Binder design against the HoxQ domain-containing protein of Thioalkalivibrio

The target is the hydrogenase maturation factor HoxQ domain-containing protein from Thioalkalivibrio.

Target sequence: MSLKDIPVKFEGSPNEAEPGGMALALLREIADHLSTVVGGGERQVVELGNLPLSEVDRELLRERLGRGEVEAKILASGLTEVYETAFPGVWWVKYFHDGDHYVAEQIEIGAVPMILETHAEDIRASAERFTQLFEQTARNQQ

Starting minibinder sequence: HSDDISIEVIVREGDGVFRPELSFENGEVHERTESESDDDDSPMAQKAELLMRRAIRYAYRQLRQ

All structures and outcomes here are computed predictions, with no laboratory measurement behind them.

1. The starting binder receives E8D, R12P and Y58L, and its predicted binding strength falls far lower. Before mutation, binder Glu8 and Arg12, on the first strand, pair with the backbone of target Lys73 and Glu69. On the binder's helix, Tyr58 lies against target Ile74, Thr80 and Ile115 and hydrogen bonds to Thr80. The variant cannot be placed reliably on the target. Proline lacks a backbone NH and leucine lacks tyrosine's ring and hydroxyl, so either may be responsible. The start remains the best design so far.

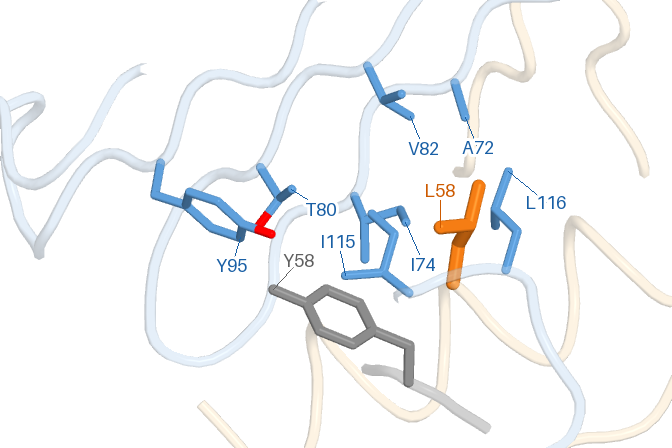
Y58L is overlaid on the earlier pose, with the old side chain gray, the new one orange and target residues, including Ile74, Thr80 and Ile115, blue. Here and below, any dashes link polar atoms that lie close in one sampled model; the text goes by what most predictions agree on, which may be fewer bonds.

2. With I5Y, S6Y and A59E, the modelled grip on the target is far looser than before. Binder Ile5 and Ser6 sit on the first strand beside target Leu75, while Ala59 on the helix just grazes target Ile74 and Ala76. No dependable complex emerges after mutation. Two bulky rings may disturb the strand, or glutamate may be unwelcome beside nonpolar target residues. None of the mutations is kept.

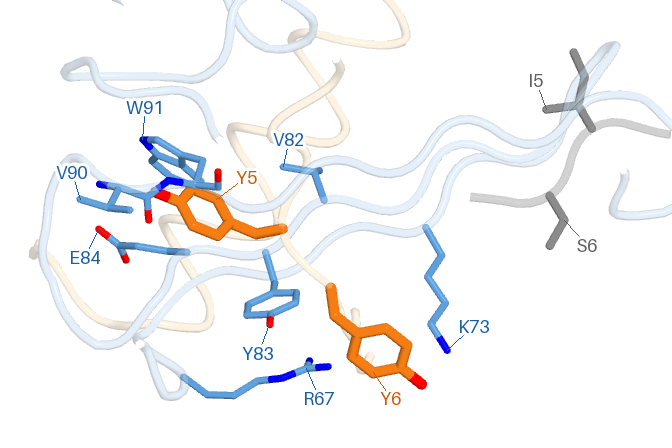
S6Y and I5Y are overlaid on the earlier pose, with target residues including Lys73, Tyr83 and Trp91.

3. For E13R, D41V and A55L, the computed result is tighter binding. Binder positions 13 and 41 make no lasting target contact before or after. On the helix, Ala55 reaches only target Ile74, whereas Leu55 also reaches Ile115 and Leu116. Fuller coverage of this hydrophobic patch is the likeliest explanation, although A55L is not tested alone. Binder Arg12 also gains packing against target Glu69, and binder Ser6 loses its packing against target Leu75. All three mutations are carried forward.

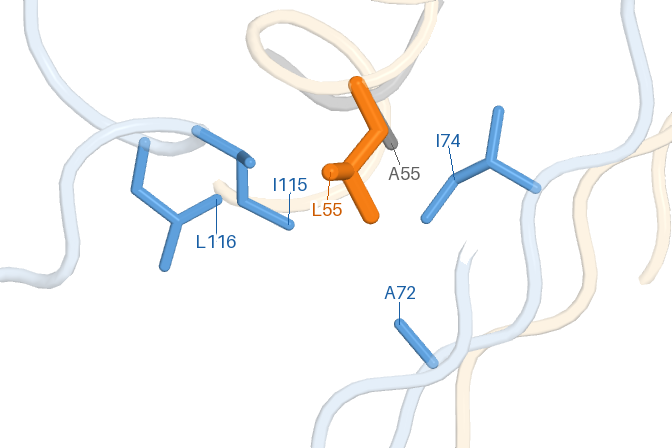
A55L is shown with target Ala72, Ile74, Ile115 and Leu116.

4. Adding S6R and P20T gives a predicted binding strength higher than that of the best design so far. Binder Arg6 keeps serine's backbone hydrogen bond to target Leu75, and position 20, on the binder's second strand, has no persistent target contact either way. Binder Arg12 loses its packing against target Glu69. These contacts do not explain the gain. Both mutations are kept, making this the best design so far.

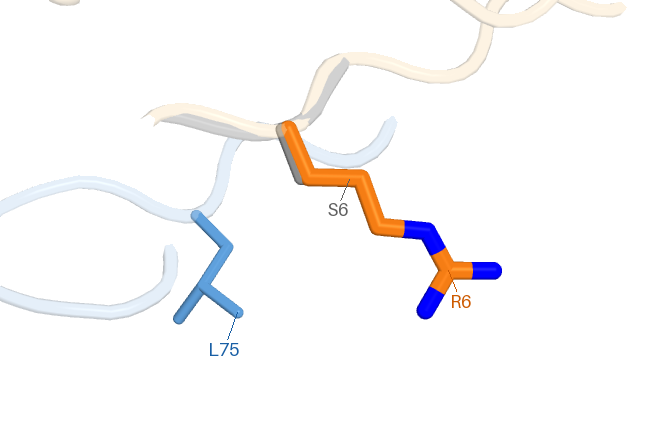
S6R is shown with target Leu75.

5. The R6E, I7V and M52A variant's predicted grip is much looser than before. Binder Glu6 still pairs with target Leu75, and binder Val7 still meets target Ile74. Elsewhere, binder Tyr58 loses its contact with target Ile74 and its hydrogen bond to Thr80, and binder Arg54 stops packing against target Leu116. Position 52 does not engage the target in either form, but shortening it might remove internal support for the helix. The mutations are dropped.

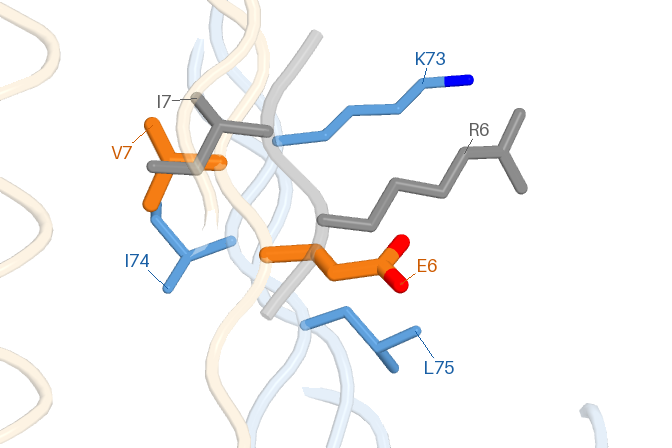
R6E and I7V are shown with target Lys73, Ile74 and Leu75.

6. For R6E and R54A, computed binding is essentially unaltered. On the binder's helix, Ala54 still touches target Leu116 but gives up arginine's hydrogen bonds to Thr118 and the Leu116 backbone. Binder Glu6 keeps its backbone bond to target Leu75 and adds packing there, while binder Arg13 settles against target Glu69. The lost bonds appear dispensable, or else offset by these gains. Design 4 stays the best design so far.

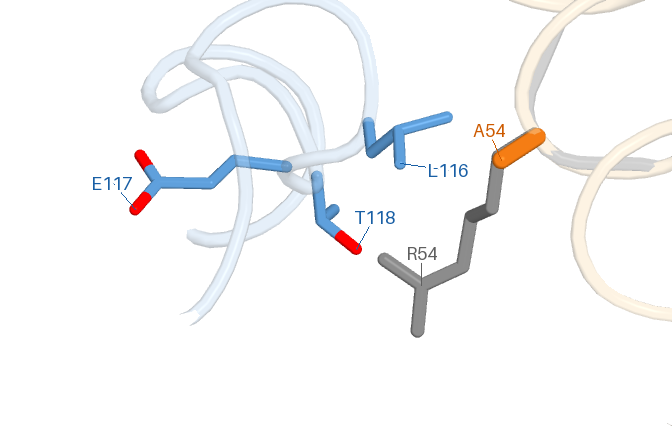
R54A is shown with target Leu116, Glu117 and Thr118.

7. Predicted binding strength with E31M and Q62V seems level with the best design so far. Binder position 31, on the third strand, makes no regular target contact in either form. Near the helix end, binder Val62 trades a backbone hydrogen bond to target Ser77 for packing against Ala76, possibly an even exchange. Binder Arg54 also loses its hydrogen bond to target Thr118. Neither mutation is kept.

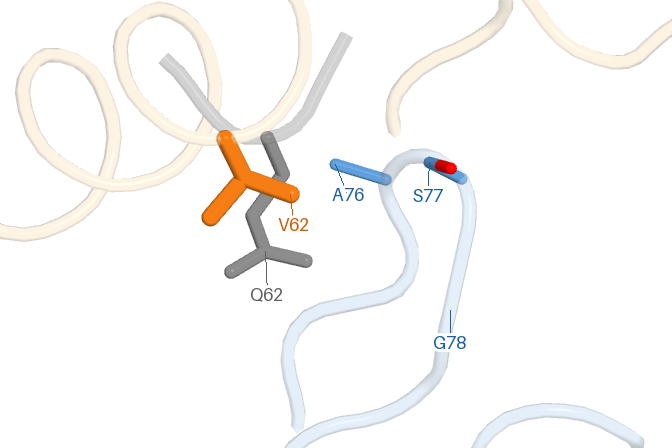
Q62V is shown with target Ala76, Ser77 and Gly78.

8. With H1G and I7V, the modelled grip is hardly tighter or looser than before. The binder's first residue lies in a loop with no stable hold on the target, and binder Val7 rests on target Ile74 as isoleucine does. A slightly smaller branched side chain therefore seems acceptable, which makes I7V alone an unlikely cause of the loss in design 5. Neither mutation is carried forward.

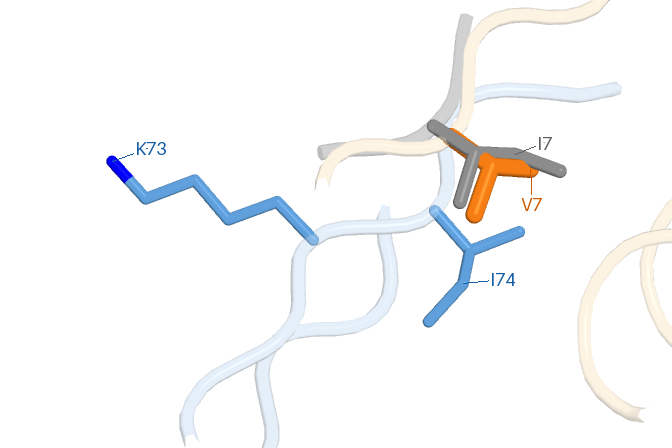
I7V is shown with target Lys73 and Ile74.

9. For R13F, L55Q and R61N, the computed result is far weaker binding. In the best design so far, binder Arg13 and Arg61 form salt bridges with target Glu69 and Asp122 respectively, and binder Leu55 covers the hydrophobic patch. The variant has no trustworthy bound arrangement. Placing a polar amide against target Ile74, Ile115 and Leu116 is plausibly costly, but its effect cannot be separated from the removal of two positive charges. All three mutations are discarded.

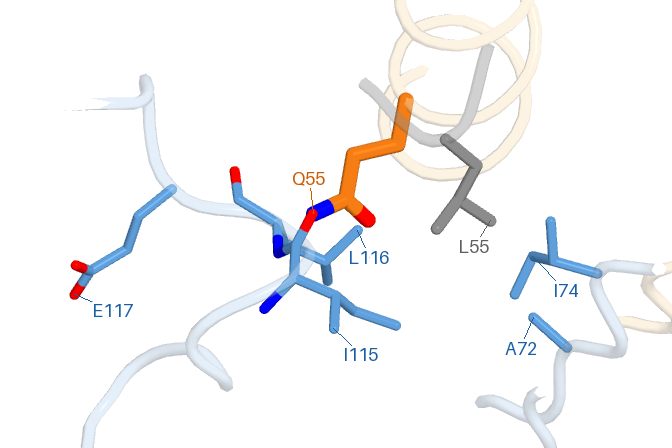
L55Q is overlaid on the earlier pose, with target residues including Ile74, Ile115 and Leu116.

10. Expected binding strength with I7V, L51I and R54A is about level with the best design so far. Binder Val7 retains its contact with target Ile74. As in design 6, binder Ala54 lacks arginine's hydrogen bonds and binder Arg13 gains packing against target Glu69. On the helix, binder Ile51 keeps leucine's contact with target Val70 but no longer reaches Leu116, suggesting that a hydrophobic residue of similar size is enough. Nothing is carried forward.

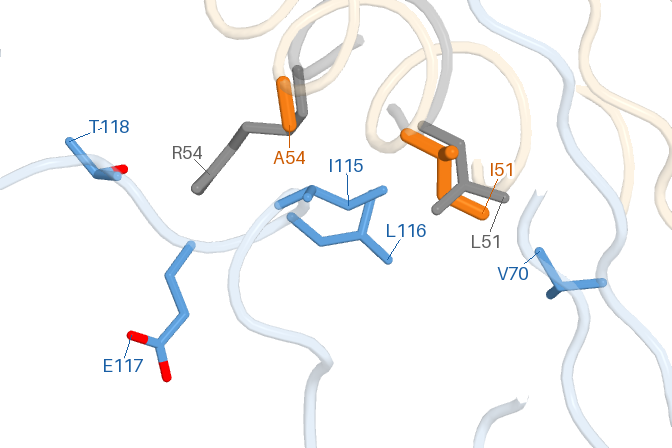
R54A and L51I are shown with target Val70, Ile115, Leu116, Glu117 and Thr118.

11. The R6E and Q62V variant's predicted grip is much the same as before. Binder Glu6 preserves the bond to target Leu75, which runs through the backbone and needs no particular charge. Binder Val62 loses the hydrogen bond to target Ser77 and this time only brushes Ala76 and Ser77, so that bond appears to matter little. The mutations are set aside.

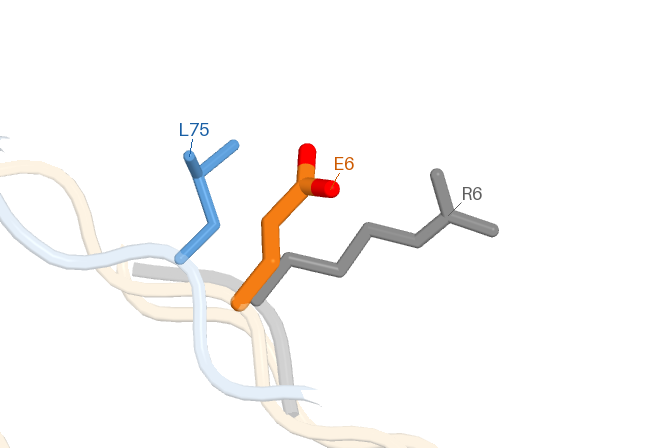
R6E is shown with target Leu75.

12. For D3N and R6E, computed binding is about unchanged. Binder position 3 is a loop residue with no consistent target contact, and binder Glu6 again maintains the pairing with target Leu75. Neither mutation is kept. With R6E and I7V each tolerated in several combinations, suspicion for design 5 falls on M52A, though a combined effect remains possible.

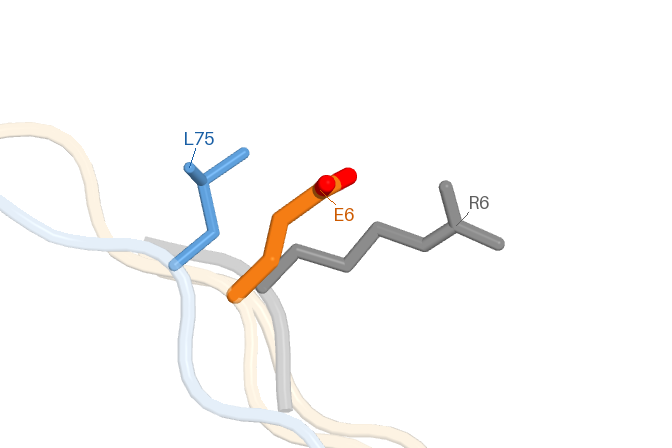
R6E is drawn beside target Leu75.

13. With I5M and K47Q, predicted binding strength seems on a par with the best design so far. Binder Ile5 sits against target Ala76, whereas Met5 only skims that area. On the helix, binder Lys47 forms a salt bridge with target Glu69 and touches Val70, while Gln47 scarcely reaches either. A salt bridge appears between binder Arg64 and target Glu121. It may compensate, or the lost contacts may be minor. Neither mutation is retained.

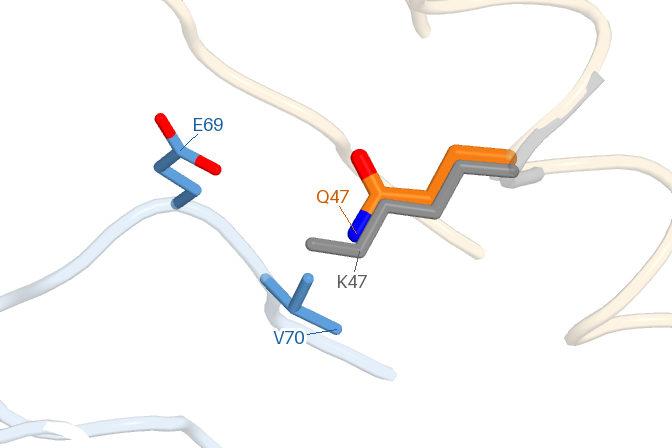
K47Q is shown with target Glu69 and Val70.

14. The I10Q and L55V variant's modelled grip is looser than before. On the first strand, binder Gln10 keeps the backbone pairing and packing with target Glu71 and adds a hydrogen bond to it. Binder Val55, like the original alanine, reaches target Ile74 but neither Ile115 nor Leu116. Binder Arg54 also loses its bond to target Thr118. Reduced coverage of the patch is the likelier cause and agrees with design 3, although I10Q may contribute. Both are dropped.

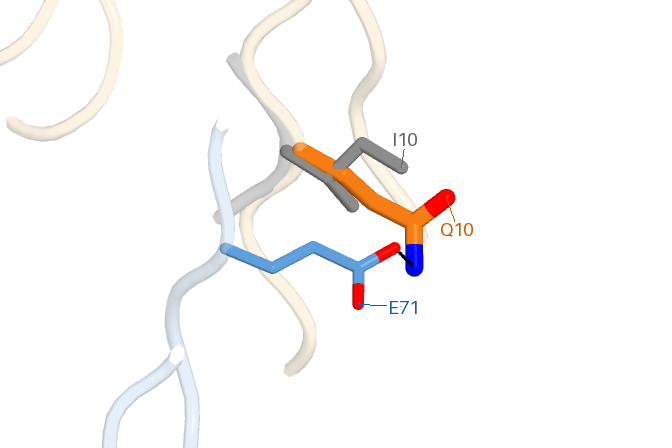
I10Q is shown with target Glu71.

15. For I7L, V11I and L51A, computed binding is much weaker. Binder Leu7 still meets target Ile74, and binder Ile11 gains contact with target Val70, but binder Ala51 loses both target Val70 and Leu116. Binder Tyr58 also parts from target Thr80, and binder Arg54 loses its bond to target Thr118. New packing by binder Arg13 and Leu55 does not rescue the design. Removing bulk at position 51 may unseat the helix, though the strand mutations could share the blame. None is kept.

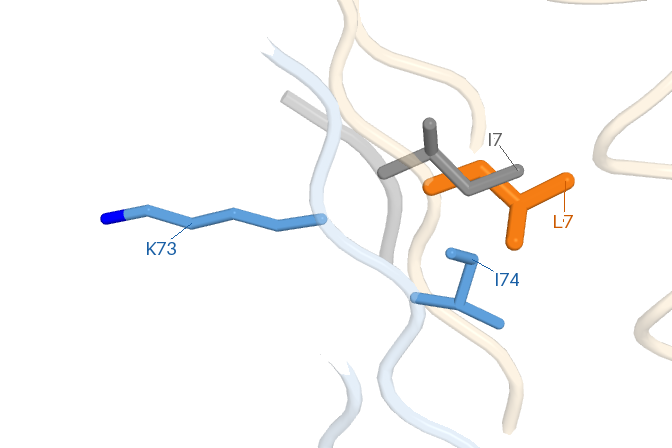
I7L is shown with target Lys73 and Ile74.

16. Predicted binding strength with R57D and L63F is lower than for the best design so far. On the helix, binder Arg57 makes only glancing contact with target Asp122, and aspartate brings a negative charge close to that acid. Binder Phe63 lies against target Ala76 and Ser77, as leucine does. Binder Arg54 loses its bond to target Thr118, a loss that design 7 tolerates. Charge repulsion is thus the more plausible cause, although it is not isolated. Both mutations are discarded.

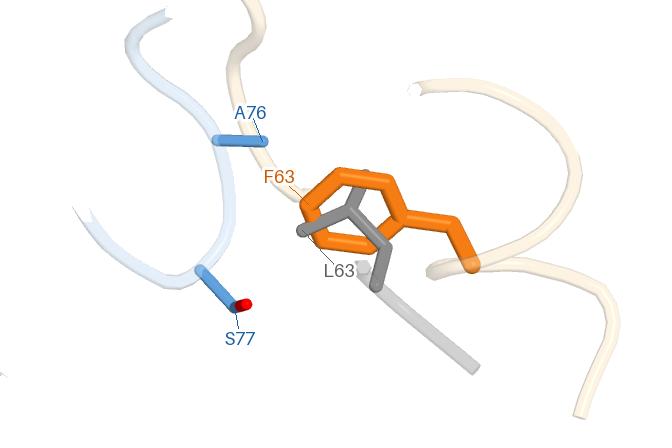
L63F is shown with target Ala76 and Ser77.

17. With I7D and K47E, the expected grip is far looser than before. Binder Ile7 normally rests on target Ile74, and binder Lys47 pairs with target Glu69. The variant's position on the target is too uncertain to read new contacts. Valine at 7 and glutamine at 47 are tolerated, so the likely problem is the added acids, one beside a hydrophobic residue and the other facing a like charge. Neither is kept.

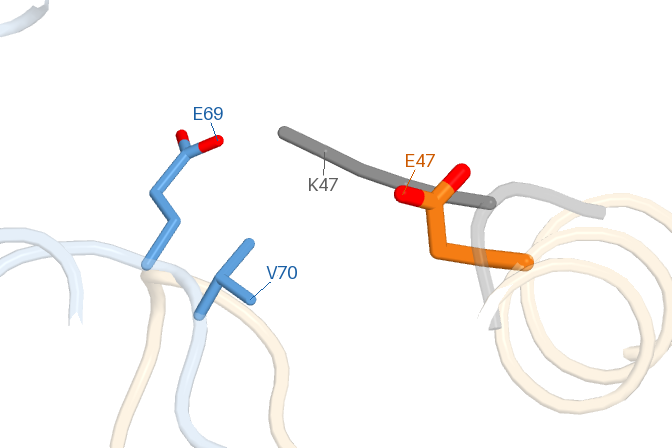
K47E is overlaid on the earlier pose, with target Glu69 and Val70.

The best design overall is design 4, which carries S6R, E13R, P20T, D41V and A55L. It is predicted to bind better than the start, and its interface is modelled with confidence.

Final sequence: HSDDIRIEVIVRRGDGVFRTELSFENGEVHERTESESDDDVSPMAQKAELLMRRLIRYAYRQLRQ

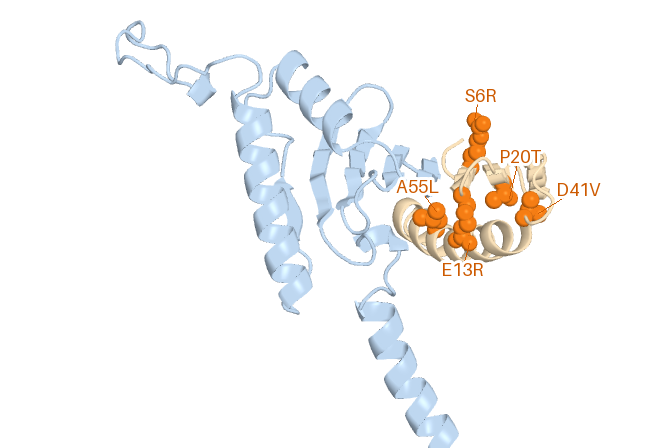
The final complex is shown with the target pale blue, the binder pale orange and the side chains that differ from the start as orange spheres.

The predictions favor a binder that pairs a strand with the target and lays a helix over the neighboring hydrophobic patch. Binder positions 6, 8, 10 and 12 bond through the backbone to target Leu75, Lys73, Glu71 and Glu69. Position 6 accepts either charge, while position 7 suits isoleucine or valine against target Ile74.

On the helix, they favor leucine or isoleucine at 51 against target Val70, and leucine at 55 spanning target Ile74, Ile115 and Leu116. Binder Tyr58 looks worth preserving, since designs that replace it or lose its bond to target Thr80 fare far worse, and binder Met52 may support the helix. At the edges, the best design sets binder Arg13 and Lys47 against target Glu69, and binder Arg61 against target Asp122. The polar contacts of binder positions 47, 54 and 62 appear replaceable.

The predictions argue against small side chains at binder positions 51, 52 and 55, a polar residue at 55, proline in the pairing strand, paired tyrosines at 5 and 6, and acids at 7, 47, 57 or 59. Each of these cautions is inferred from designs that carry several mutations at once.